# Fitting a nanobody to a Pantoea antirestriction protein

The target was an antirestriction protein from Pantoea, or possibly one domain of it. Its binding site lay mainly on helices and mixed aromatic, aliphatic and charged side chains.

Target sequence: MQEMNQARFAEGDARMSFLPMLFSSDFLRSEVNVYHYAERFLEGYKGGFWEFVQLPNGGGFMQPPGKEYRFQNPENWTDMIVSAEAAGIILTALVLNHRSWMHSHHDQEELCAHFCERYEQLMVYADTHTEGGAVFRALD

Starting nanobody: QVQLQESGGGLVQAGGSLRLSCAASGSIKHSIRLGWYRQAPGKQREFVAISMLFYRKYAGSVKGRFTISRDNAKNTVYLQMNSLEPEDTAVYYCNVKSRTNDYWGQGTQVTVSA

Predicted starting complex, target first:
Amino acid sequence: MQEMNQARFAEGDARMSFLPMLFSSDFLRSEVNVYHYAERFLEGYKGGFWEFVQLPNGGGFMQPPGKEYRFQNPENWTDMIVSAEAAGIILTALVLNHRSWMHSHHDQEELCAHFCERYEQLMVYADTHTEGGAVFRALD
Amino acid sequence: QVQLQESGGGLVQAGGSLRLSCAASGSIKHSIRLGWYRQAPGKQREFVAISMLFYRKYAGSVKGRFTISRDNAKNTVYLQMNSLEPEDTAVYYCNVKSRTNDYWGQGTQVTVSA
């Protein structure tokens, strides 16, 4: 129980600024992509209120409601039960990767670099997480 | 600070294969953009391949013959080069990109004889 000095749920005004901080000017599309990935990869996901989690090293991730999920991606042979926090880390990382690729493909280097930096920050956090192995397995 | 060291270059006949390795001193699992570039004598350094985690792109001249991959557990980036041609002769460089810095290896020589 050390979440108070590591990661924090954004509350009040911090929620208003969270998505632009995480996804820059591409935040509307990026947020939608996170929800679509939840529908695609989390068994039984039915929407709900997401938490926005701020990281001490910068960046953050979106955390789905609930306590745990079965994360399934047959393309890399991943099928695991993970906490909602780990699911959020995985889904946000997948969107950061996808959007960085799209920005690279469209010659938008500054946006691409932003998404790559947010990915790096998230992975540094994941490295310290008890479910880090599962996160990195899902992103392999 | 990431230090990169390429290996696996050498002399090979046309039609042959080589596998280049790029060992990283720091963890590469945190990075999205990993790439290979090459520089032939008298030419500018040119793009060969990039891996962005689940996405890959290749220069047209090597598509279908070269494959980039990574092994996070070994902290290594690879370039599998098949059906090599004399025009592939160059020094090959591994690259890891971040928002603020590009990290480059020292390069490994690949020479393809006719």

All structures and binding effects described here were computed, not measured. Residues are numbered sequentially along each chain, without an antibody numbering scheme. Every replacement was in the binder, and each mutant was made from and compared with the working design, the best so far.

## CDR1 and the CDR2 loop

His30Asn replaced a CDR1 histidine that lay against target Met123, Val124 and Phe136 and hydrogen-bonded to Asp127. It was computed to be unfavorable. Asparagine kept only Met123, probably being too small to span this patch.

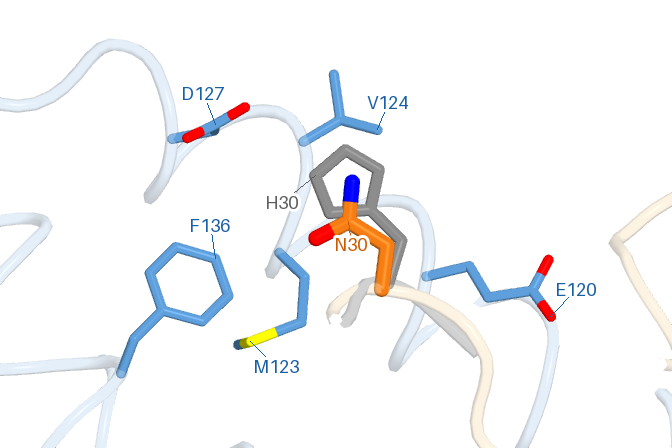
His30Asn near target Met123, Val124, Asp127 and Phe136, with the old side chain gray, the new one orange and target residues blue. Here and below, any dashes link polar atoms that lie close in one sampled model; the text follows the consensus of the predictions, so the two can differ.

Arg33Trp/Lys57Arg altered an arginine that paired with target Glu109 and touched Cys112 and Cys116, and a CDR2 lysine resting on target Trp101. The pair was predicted to be advantageous and became the working design. The nanobody shifted, setting Trp33 against target Ser100, Trp101, Ser104 and Cys112, while Arg57 made little contact. Binder Tyr37 and Phe47 also reached target Trp101, and the Ile32 backbone bonded to target Asn97. This packing may have outweighed lost contacts, including the salt bridge from binder Lys29 to Asp127.

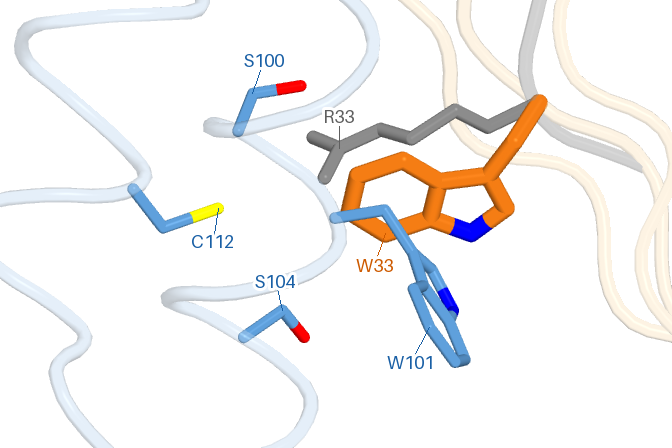
Arg33Trp beside target Ser100, Trp101, Ser104 and Cys112, with the old binder laid onto the new pose.

Ile32Leu/Trp33Arg/Met52Glu/Arg57Lys reversed both replacements and added two. Ile32 had touched target Cys116 and Tyr119, and Met52 target His98 and Trp101. The mutant was predicted to be severely damaging, with no reliable binding pose. Charge beside target Trp101 may have been costly, but no single cause could be isolated.

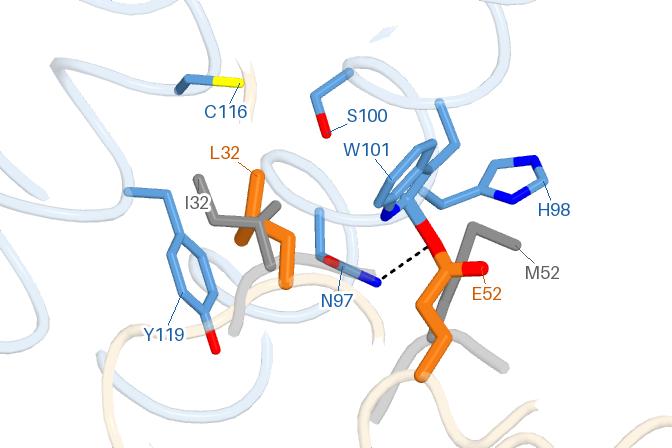
Ile32Leu and Met52Glu near target Asn97, His98, Trp101, Cys116 and Tyr119.

Phe54Ile removed a CDR2 ring that sat among target Phe41, Asn73, Asn76, Leu94, Leu139 and Asp140. This alone was computed to be highly unfavorable, and the model could no longer place the nanobody confidently. A shorter, branched side chain presumably could not fill that pocket.

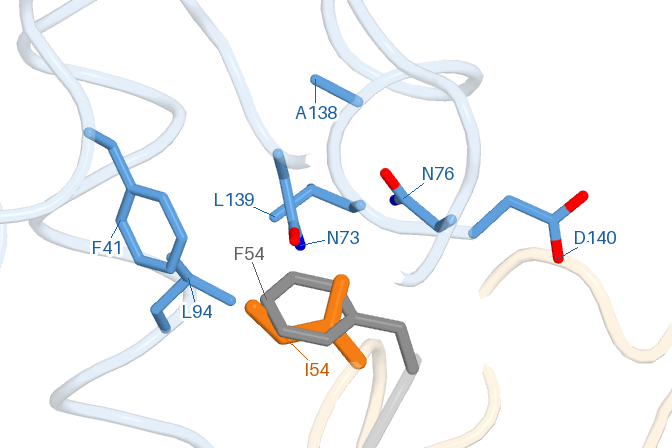
Phe54Ile among target Phe41, Asn73, Asn76, Leu94 and Leu139.

His30Arg revisited a residue that, since the shift, had lacked any steady contact. The replacement was predicted to be advantageous and was carried forward. Arginine formed a salt bridge with target Asp127, its length and positive charge apparently supplying what histidine and asparagine lacked.

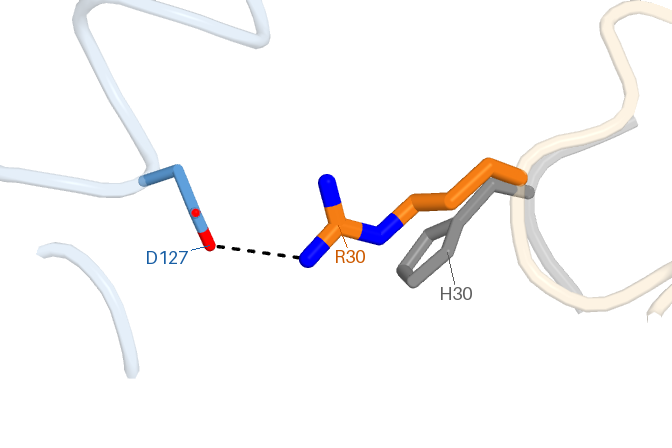
His30Arg beside target Asp127.

## The central contacts and their flanks

In Leu53Val/Tyr55Ile, the leucine had contacted target Leu94, Asn97, Tyr119 and Leu139, while the tyrosine lay on target Tyr37 and hydrogen-bonded to Arg40. The prediction was strongly unfavorable. Valine kept the same neighbors, but isoleucine only grazed target Tyr37, and binder Phe54 lost its backbone hydrogen bond to Leu139. Two smaller side chains may together have loosened the loop.

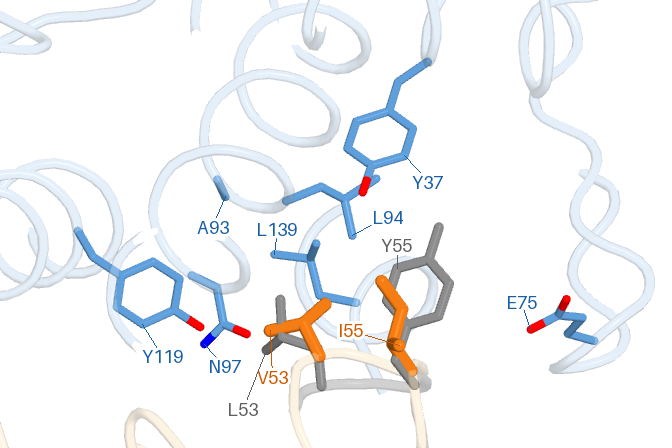
Leu53Val and Tyr55Ile near target Tyr37, Leu94, Asn97, Tyr119 and Leu139.

Ile32Asn/Phe54His put polar groups in place of the isoleucine on target Cys116 and Tyr119 and the phenylalanine near target Leu94 and Leu139. It was predicted to be very damaging and yielded no trustworthy pose. Both sites probably preferred nonpolar surfaces.

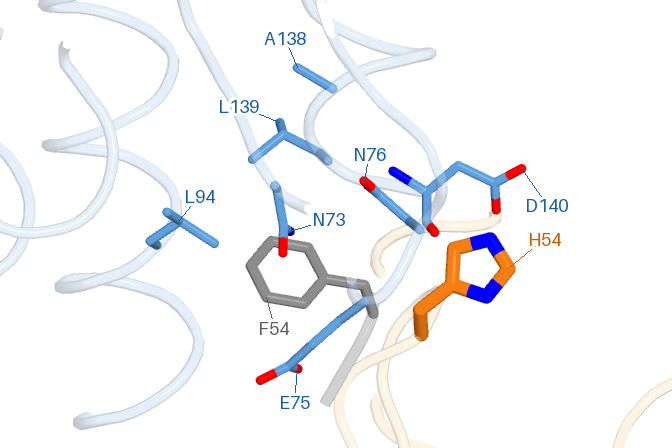
Phe54His near target Asn73, Asn76, Leu94 and Leu139, with the mutant laid onto the earlier pose.

Arg57Glu reversed the charge of a side chain that merely brushed target His98, Trp101 and Met102. It was computed to be unfavorable. Glutamate gained a hydrogen bond to His98, while binder Tyr55 switched its own from target Arg40 to target Tyr37. These contacts did not clearly explain the decline.

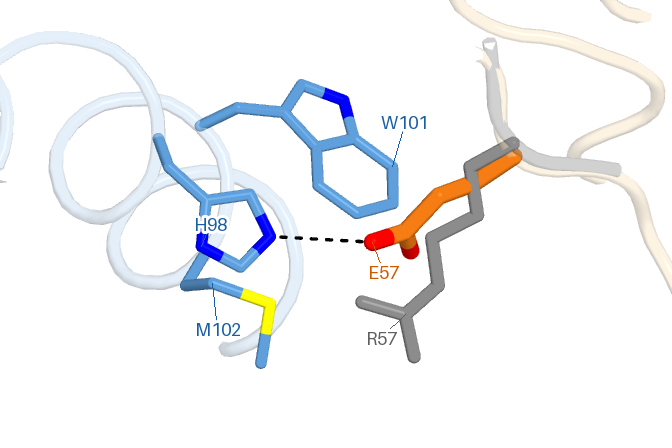
Arg57Glu near target His98, Trp101 and Met102.

Arg30Ile/Ile32Gln/Trp33Ile/Tyr55Lys replaced the residues meeting target Asp127, Tyr119, Trp101 and Arg40, respectively. Its predicted effect was severely damaging, and no dependable pose emerged. Removing a salt bridge and two rings while placing lysine near target Arg40 offered several possible causes.

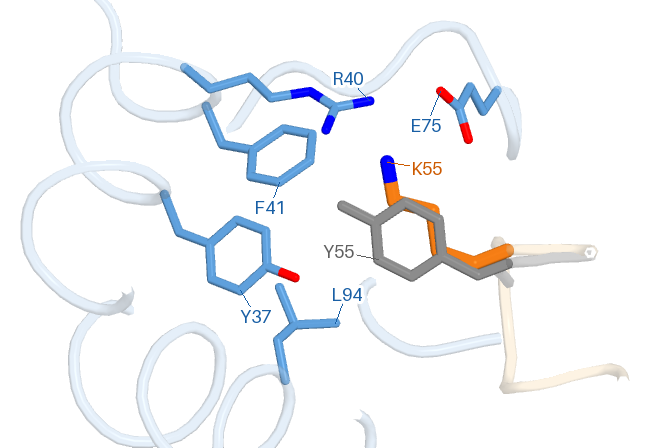
Tyr55Lys near target Tyr37, Arg40 and Phe41, with the mutant laid onto the earlier pose.

## CDR2 and CDR3

Leu53Phe/Tyr55Leu/Lys97Pro/Arg99Val changed the CDR2 residues on target Leu94 and Tyr37, a CDR3 lysine barely reaching target Cys112 and Cys116, and an arginine against target Glu117 and Glu120. The combination was computed to be highly unfavorable. Phe53 added target Ala93, and both CDR3 replacements touched Cys116, but Leu55 made scant contact and binder Trp33 lost some packing. The extra contacts may have come at the expense of overall fit.

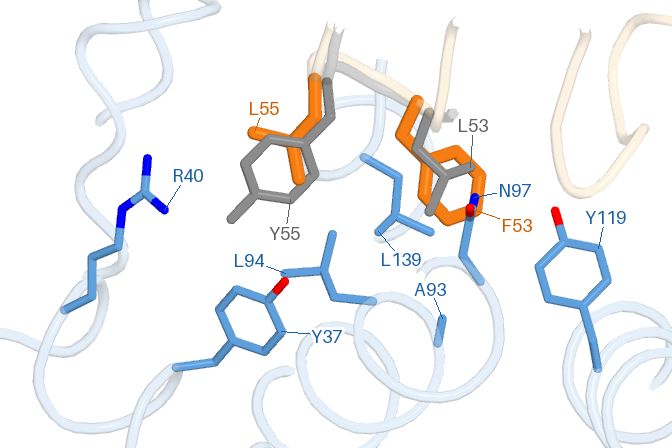
Leu53Phe and Tyr55Leu near target Tyr37, Arg40, Ala93, Leu94 and Tyr119.

Met52Leu/Tyr55Phe/Arg57Glu/Asn101Thr altered the methionine on target His98 and Trp101, the tyrosine bonded to target Arg40, the loosely engaged arginine and a CDR3 asparagine with no steady partner. Together they were predicted to be advantageous, and all four entered the working design.

Leu52 kept methionine's partners, Phe55 lay against target Tyr37 and Phe41, Glu57 hydrogen-bonded to His98, and Thr101 still had no stable contact. Framework Arg70 gained a salt bridge to target Asp140. Since Arg57Glu alone had been unfavorable, its effect either depended on its neighbors or was outweighed by theirs.

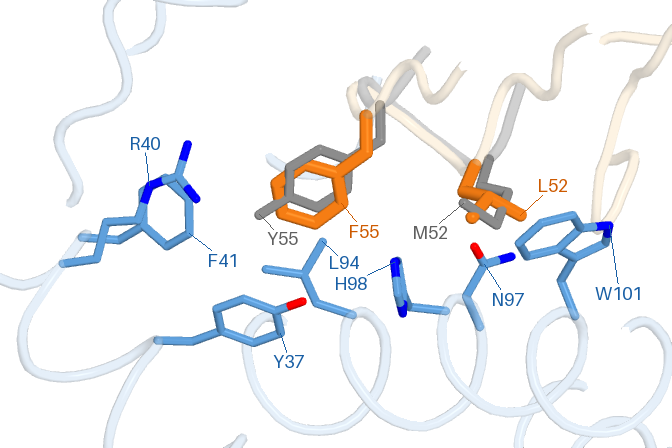
Tyr55Phe and Met52Leu near target Tyr37, Phe41, His98 and Trp101.

Phe55Ile exchanged the ring on target Tyr37 and Phe41 for a branched side chain. It was predicted to be tolerated, with essentially no change, so the working design kept phenylalanine. Isoleucine touched target Tyr37 and His98, although the Arg70 salt bridge disappeared. A ring thus seemed dispensable here in this background.

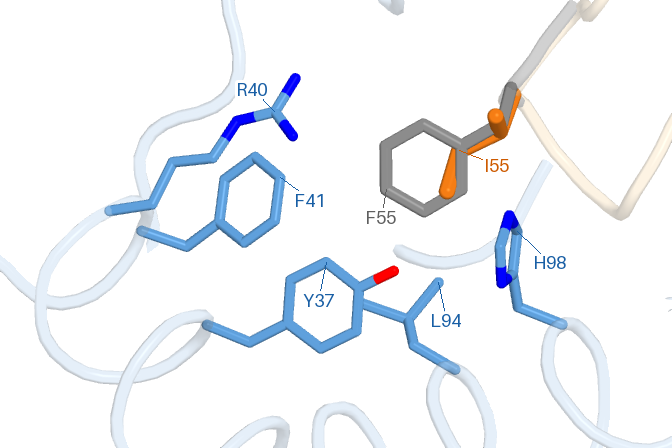
Phe55Ile near target Tyr37, Phe41 and His98.

Leu52His/Phe55Val changed the leucine on target His98 and Trp101 along with that same ring. The computed result was unfavorable. Histidine hydrogen-bonded to target Asn97 but left Trp101, valine found no steady partner, and binder Tyr37 and Glu57 lost their hydrogen bonds. The new bond apparently could not offset these losses.

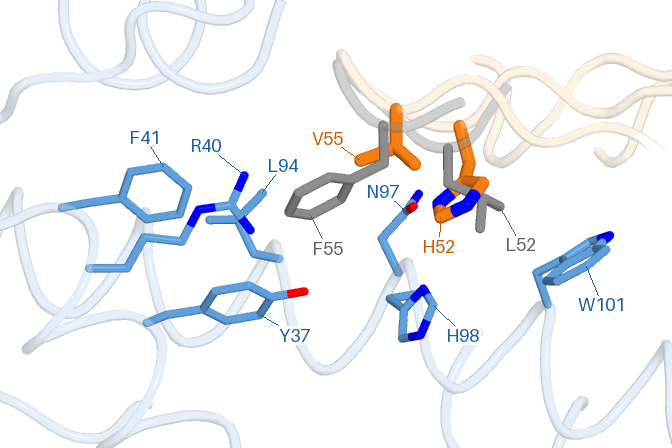
Leu52His and Phe55Val near target Tyr37, Phe41, Asn97, His98 and Trp101.

Phe54Tyr/Arg99Asn added a hydroxyl to the pocket-filling ring and shortened the arginine on target Glu120. It was predicted to be strongly damaging. Tyrosine hydrogen-bonded to target Arg40 but lost Leu94 and Leu139, while Asn99 made only faint contact. The hydroxyl may have drawn the ring from its pocket, though the two effects were not separated.

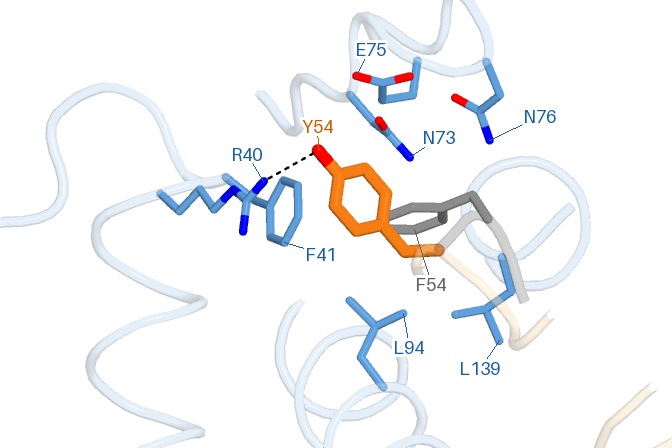
Phe54Tyr near target Arg40, Phe41, Asn73, Leu94 and Leu139.

Arg30Asn/Ile50Leu/Leu52Tyr/Lys97Asn replaced the partner of target Asp127, two residues against target Trp101 and the lysine near target Cys116. This mutant was computed to be very unfavorable, leaving the binding pose uncertain. Losing the salt bridge and crowding Trp101 could both have contributed.

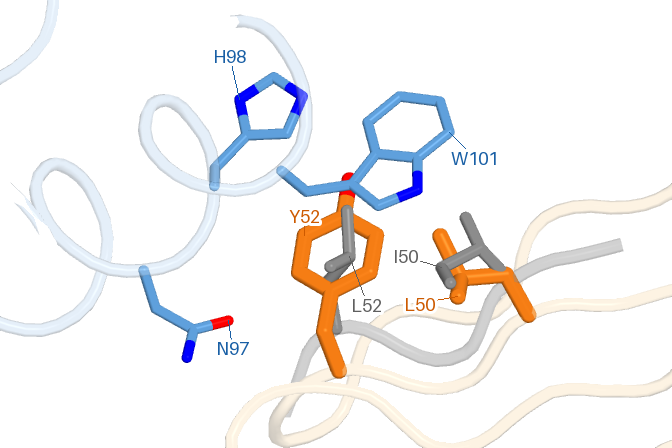
Leu52Tyr and Ile50Leu near target Asn97, His98 and Trp101.

## The whole interface

The best design carried His30Arg/Arg33Trp/Met52Leu/Tyr55Phe/Lys57Glu/Asn101Thr. It was predicted to bind far better than the starting nanobody, with a confidently modelled interface.

Final nanobody: QVQLQESGGGLVQAGGSLRLSCAASGSIKRSIWLGWYRQAPGKQREFVAISLLFFREYAGSVKGRFTISRDNAKNTVYLQMNSLEPEDTAVYYCNVKSRTTDYWGQGTQVTVSA

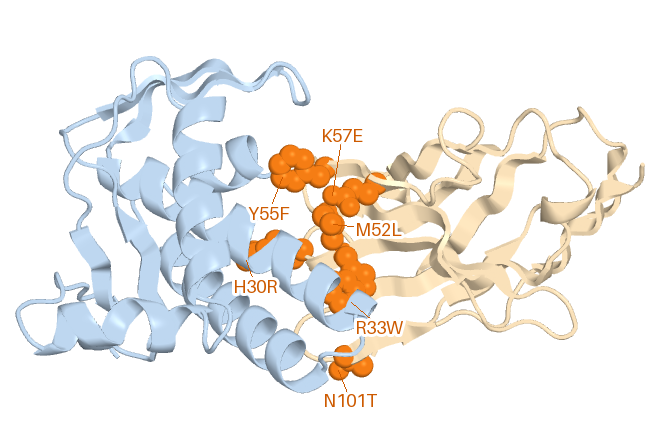
The final complex, with the target pale blue, the binder pale orange and side chains that differ from the start shown as orange spheres.

The predictions favored a nonpolar center with charged edges. Binder Phe54 filled the pocket by target Phe41, Leu94 and Leu139, while Ile32 and Leu53 covered target Tyr119. Binder Trp33, Tyr37, Phe47, Ile50 and Leu52 surrounded target Trp101, and position 55 accepted phenylalanine or isoleucine against target Tyr37. At the rim, a long, positive arginine at position 30 reached target Asp127, while Glu57 helped, if at all, only alongside other replacements.

The predictions argued against replacing Phe54, even with another ring, and against asparagine at position 30. They also disfavored polar side chains at 32 and 52, although that evidence came only from combined replacements. Extra hydrogen bonds were not favored when they came with a loss of central packing.